Q: The target is the molybdopterin synthase sulfur carrier subunit.

Target sequence: MVKVEFLGPIGKADMELEVSSLKELKEVLKKDQELSSWLEDCAVAVNDTIVNSLEVALRSGDRVSLLPPVCGG

Starting minibinder: SRRARRIEKFFRIIAKEFRRLLKNGEIREAKALYNRFKDLAYPLIGEVAAMPYSEARDAKEVAAELRAVMEEVANQ

Computed backbone of the complex, before any changes:
């Protein structure tokens, strides 16, 4: 299970997902209409390190953090 | 508090990336990161500054570190 954290002013609760890459993670998150409107604008960190590619593999126990560039209010 | 902890972690991740970019001499990338996050980060720094110390000790410490590195980048 990969843990997903929504950081900054976002109040959404942590999620756990069974995914093996950031690309798969984003595909799962896009199904949530609330998230789909701003998901593409977020910076992404894996285990507290910002990554710039969807080609990042994920393993069980990894943490993915979403960092919005603007206040979600 | 849960909000203070989420803000603290946001600050830690961003400050870490600023320091990495500066250490590597990647000034253009550091400025791009600054411009991407300044309008969210500065209000959050102010919000954390207004919190009681007992609720936000770690967040206040990291906010000071983030502010310092952001000002360093802005002066490049």
């Amino acid at each position: 299970m990969v843990k997903v954290e929504f950081l900054g002013p976002i109040g959404k609760a942590d999620m756990e997902l069974e995914v093996s890459s950031l690309k798969e993670l984003k595909e799962v998150l896009k199904k949530d209409q609330e998230l789909s409107s701003w998901l593409e604008d977020c910076a992404v960190a894996v285990n507290d390190t910002i990554v710039n590619s969807l080609e990042v593999a994920l393993r069980s126990g990894d943490r993915v953090s979403l960092l919005p560039p603007v206040c979600g209010g | 508090s849960r909000r203070a902890r989420r803000i603290e972690k946001f600050f830690r991740i961003i400050a870490k990336e600023f320091r990495r970019l500066l250490k590597n001499g990647e000034i253009r990338e550091a400025k791009a990161l600054y411009n991407r996050f300044k309008d969210l980060a500065y209000p959050l720094i102010g919000e954390v500054a207004a919190m009681p110390y007992s609720e936000a000790r770690d967040a206040k410490e990291v906010a000071a570190e983030l502010r310092a590195v952001m000002e360093e980048v802005a002066n490049q």

A: The structures and outcomes that follow are computed rather than measured, so real binding may differ.

Q: Binder R6 hydrogen-bonds to the backbone of target I10 and K12, while binder I13, also on helix 1, rests against target A45, D48, I50 and L67. How's binding affected by R6→L with I13→V?

A: Very negatively, in the prediction. No reliable bound arrangement emerges. Leucine cannot make arginine's side-chain hydrogen bonds and valine offers less packing surface, so either change could be responsible.

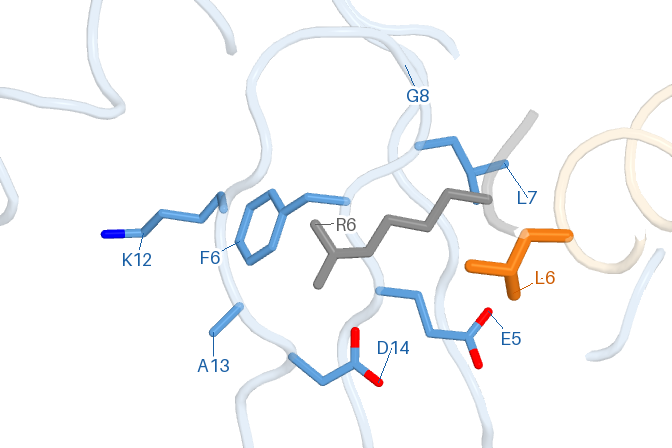
R6→L, with the old side chain gray, the new one orange, and target residues including G8, K12 and D14 blue. Each close-up shows one of several predicted models, with close polar atoms joined by dashes; a bond that most other predictions lack is treated as absent in the text.

Q: On helix 2, binder R36 touches target A43 and hydrogen-bonds to the backbone of target D41 and C42. Would you expect R36→Y with R6→K to help this binder engage the target?

A: No, predicted engagement is about the same, so the start remains the running best. K6 trades the backbone bonds for a salt bridge to target D14. Y36 bonds to the backbone of target D41 and A43 and touches A43 and P69, while binder I14 loses target L67. Gains and losses may cancel.

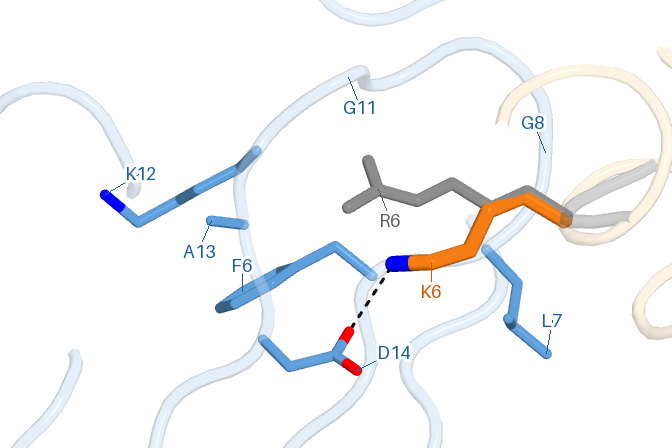
R6→K near target G11, K12 and D14.

Q: Binder K16, a turn along from I13, hydrogen-bonds to target T49. Does I13→R with K16→Y reduce affinity?

A: Yes, predicted affinity falls sharply, with no dependable placement on the target. A long, charged arginine probably suits the largely nonpolar patch under position 13 poorly, though losing K16 may contribute.

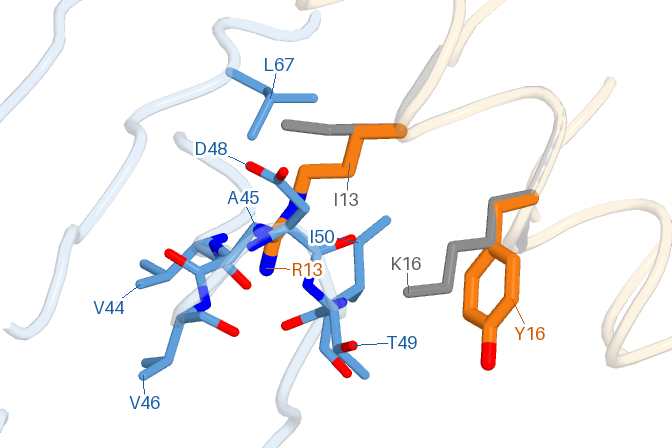
I13→R and K16→Y, laid onto the earlier design's pose, near target A45, T49, I50 and L67.

Q: Binder R3, in a loop, grazes target P9. Binder K9, on helix 1, forms salt bridges with target E5 and D48, touches L7 and lies near the like-charged R63. True or false: R3→W with K9→N would boost affinity.

A: False; predicted affinity stays level. W3 makes no lasting contact, N9 keeps only target L7, and binder I7 gains target G8. Repulsion from target R63 may offset some of the value of lysine's salt bridges.

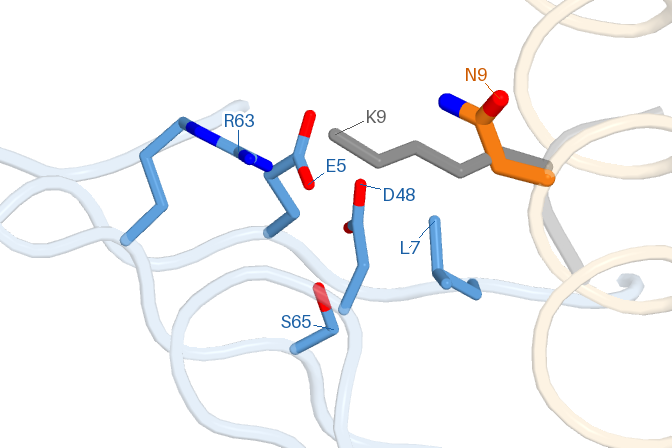
K9→N near target E5, L7, D48 and R63.

Q: On helix 2, binder L40 lies against target P9 and the loop from P68 to C71, while binder G46 has no stable contact. Does L40→A with G46→P help or hurt?

A: Neither, by prediction. A40 keeps only target P69 and V70, and P46 makes no steady contact. Leucine's full reach seems dispensable here, unless the proline compensates.

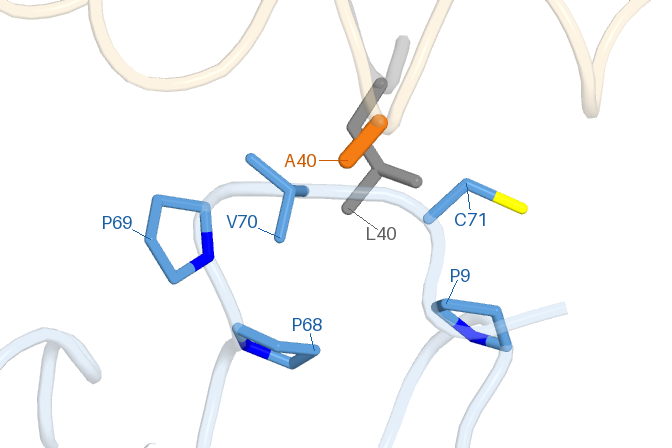
L40→A beside target P9 and P68 to C71.

Q: How's binding affected by I13→N with K16→Q, at the binder positions touching the target's A45 patch and T49?

A: Very negatively, as modelled, and no convincing complex forms. All three designs replacing I13 fare badly, suggesting a need for its nonpolar bulk, though each carries a second change.

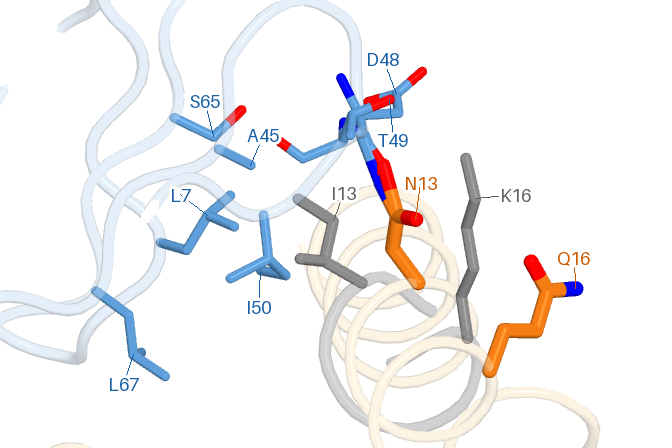
I13→N and K16→Q near target A45, T49, I50 and L67.

Q: Binder F10, on helix 1, sits against target L7, G8 and L67. Would you expect F10→Y to help engagement?

A: Yes, it is predicted to help, and this becomes the running best. Y10 keeps those contacts, touches target P68 and hydrogen-bonds to its backbone. Binder R6 gains a backbone bond with target G8, which binder I7 now touches too. The added hydroxyl probably anchors the ring without sacrificing its packing.

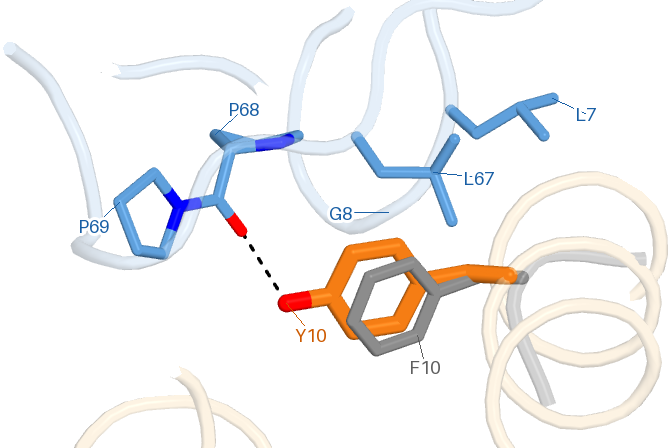
F10→Y among target L7, G8, L67 and P68.

Q: Binder F37, on helix 2, now contacts target A43, L67, P68 and P69. Does F37→W reduce affinity?

A: Yes, predicted affinity drops steeply. W37 touches the same residues, but packing is lost between binder I7 and target G8, binder Y10 and target P68, and binder R36 and target A43. The larger ring may wedge the surfaces apart.

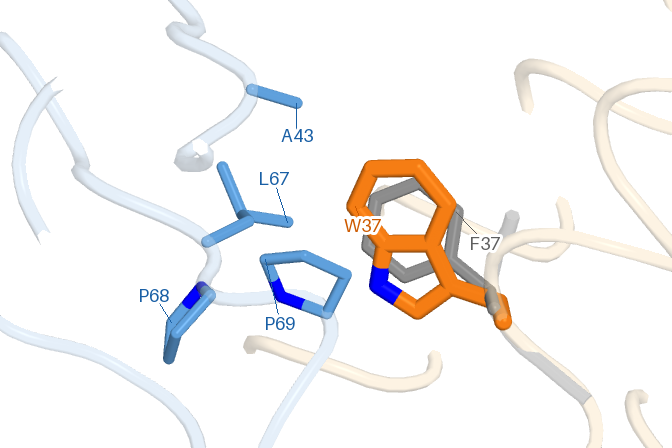
F37→W against target A43, L67, P68 and P69.

Q: True or false: R36→H, replacing the arginine bonded to target D41 and C42, would boost affinity.

A: False; computed affinity stays level. H36 keeps the backbone bond to target D41 and touches P69 instead of A43, while binder F37 loses target P69. It looks like an even trade.

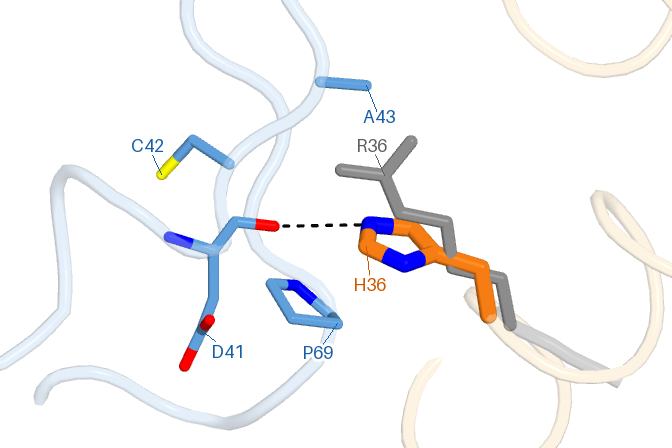
R36→H near target D41, C42, A43 and P69.

Q: Binder R6 now bonds to the target backbone at G8, I10, G11 and K12 and pairs with D14. Binder R36 still meets target D41, C42 and A43. Does R6→K with R36→F help or hurt?

A: It helps in the prediction, and both changes enter the running best. K6 keeps target G8 and D14. F36 rests on target A43 and P69, though binder F37 loses the latter. A nonpolar ring plausibly suits alanine and proline, but neither change is tested alone.

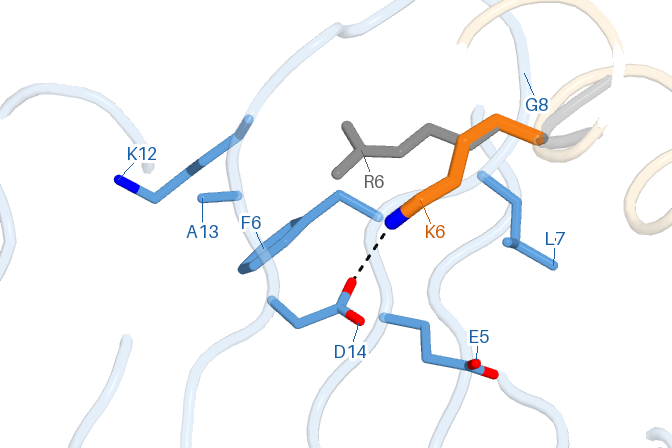
R6→K near target G8, K12 and D14.

Q: Binder I14, on helix 1, touches target L67, and binder L40 spans target P9 and P68 to C71. How's binding affected by I14→K with L40→Y?

A: Very negatively, according to the prediction, which cannot place the binder reliably. A charge beside target L67 or an oversized ring against the loop could each explain it.

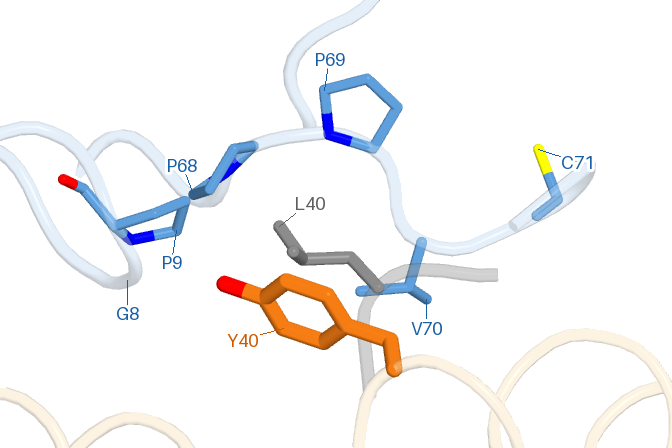
L40→Y near target P9 and P68 to C71.

Q: Binder K9 still pairs with target E5 and D48, and binder F36 covers target A43 and P69. Would you expect K9→N with F36→V to help engagement?

A: No, it is expected to hinder engagement severely, leaving no trustworthy pose. Since K9→N is tolerated earlier, suspicion falls on losing the ring, although the surrounding design differs.

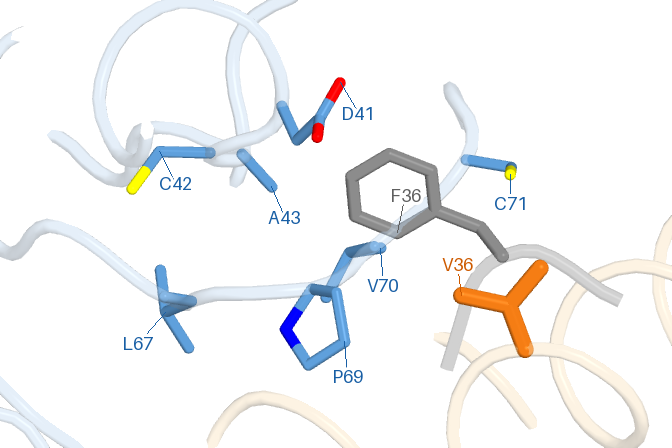
F36→V near target D41, A43 and P69.

Q: Does K16→R, replacing the lysine bonded to target T49, reduce affinity?

A: No, predicted affinity seems steady, and lysine stays. R16 loses that bond and only brushes target D48, so the bond probably matters little. That points further toward I13 in the earlier paired changes.

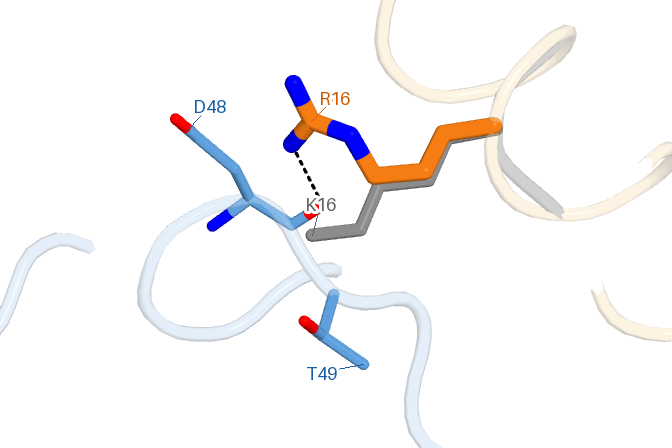
K16→R beside target D48 and T49.

Q: On helix 1, binder I7 touches target G8, and binder K9 meets target E5, L7 and D48. True or false: I7→H with K9→V would boost affinity.

A: False; predicted affinity goes down. H7 only skims target G8, and V9 keeps just target L7. Binder K6 and Y10 also lose their hold on target G8, and binder R3 on target P9, suggesting that this end of the helix loosens.

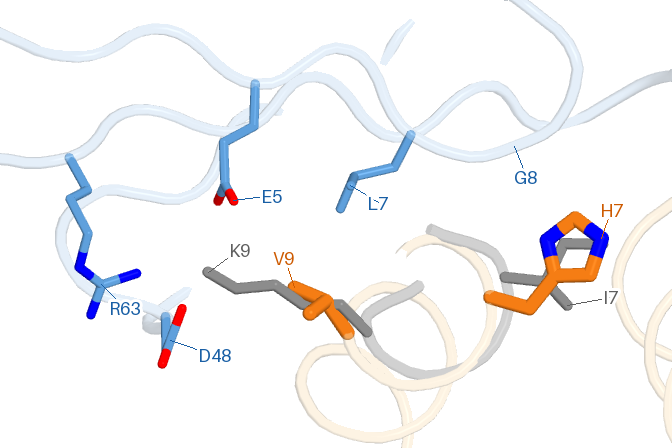
I7→H and K9→V near target E5, L7, G8 and D48.

Q: In the running best, binder R3 leans on target P9, while binder A4, on helix 1, has no lasting contact. Does R3→D with A4→V help or hurt?

A: It helps, as computed, and both changes carry forward. Neither new residue steadily touches the target, although binder K6 gains packing against target L7. The contacts don't really explain the improvement.

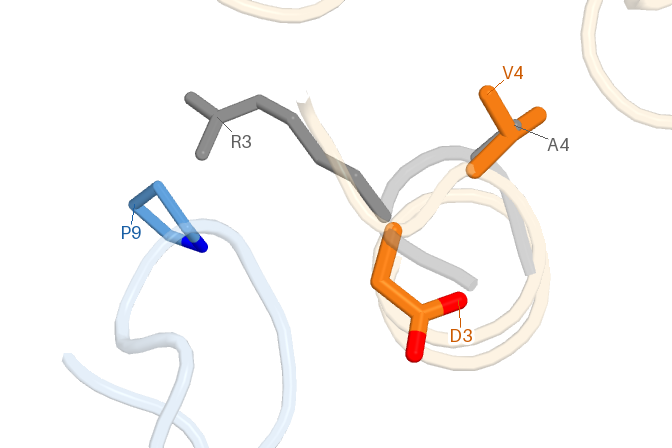
R3→D and A4→V with target P9.

Q: Binder K6 now engages target L7, G8 and D14, and binder L40 still spans target P9 and P68 to C71. How's binding affected by K6→E with L40→G?

A: Very negatively, in the model. E6 only grazes target F6, L7 and G8, and G40 has just a backbone bond to target P69. Binder Y10 and L44 exchange target G8 and P9, respectively, for C71. Glutamate may be repelled by target D14, and glycine may destabilize helix 2.

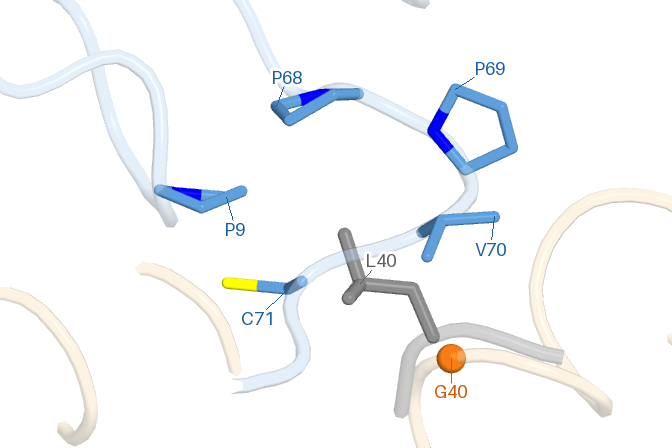
L40→G beside target P9 and P68 to C71.

Q: Would you expect F36→Y, over target A43 and P69, with L40→R, against that same P68 to C71 loop, to help engagement?

A: No, it is predicted to hinder engagement greatly. Y36 bonds to the backbone of target D41 and A43 but loses P69, and R40 touches only target P69 and V70. Tyrosine at 36 and reduced contact at 40 are each tolerated earlier, so arginine's charge or bulk is the likelier cause.

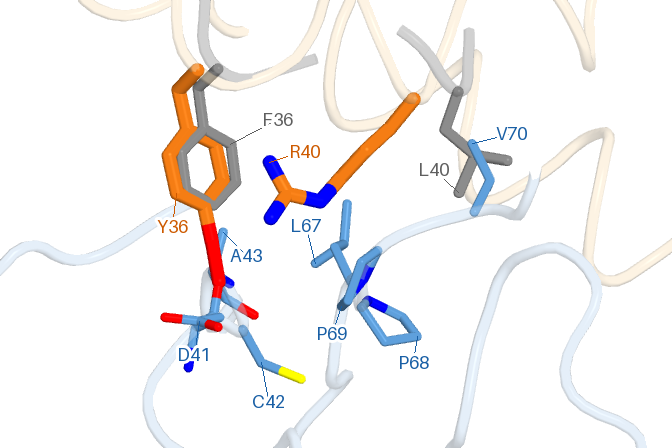
F36→Y and L40→R near target D41, A43, P69 and V70.

Q: Which design is best overall?

A: The one carrying R3→D, A4→V, R6→K, F10→Y and R36→F. It is predicted to bind far better than the start, with a confidently modelled interface.

Its sequence: SRDVRKIEKYFRIIAKEFRRLLKNGEIREAKALYNFFKDLAYPLIGEVAAMPYSEARDAKEVAAELRAVMEEVANQ

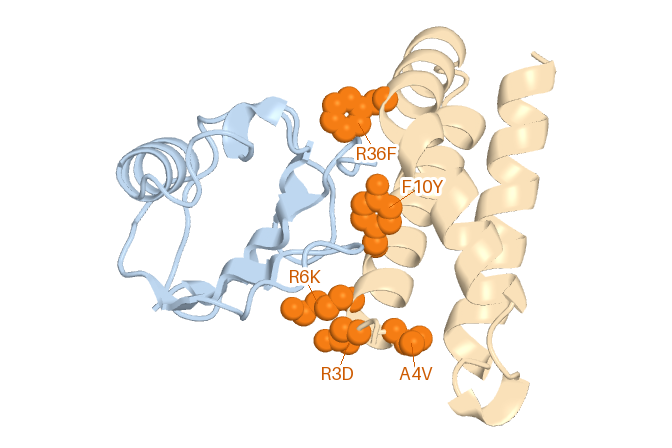
The whole final complex, with the target pale blue, the binder pale orange, and side chains that differ from the start as orange spheres.

Q: What does this target want from a binder?

A: The predictions favor a closely fitted nonpolar core with a few polar anchors. On binder helix 1, that means I13 and I14 around target L67, tyrosine at 10 to reach the backbone of target P68, and a positive residue at 6 near target D14. On helix 2, they favor a ring at 36, with phenylalanine in the best design, phenylalanine at 37, and a modest nonpolar side chain such as leucine at 40. Binder positions 3 and 16 look more forgiving, while position 9 gives mixed results.

They disfavor tryptophan at 37. From paired changes, and so less certainly, they also disfavor smaller or polar residues at 13, negative charge at 6, lysine at 14, valine at 36, and glycine, tyrosine or arginine at 40.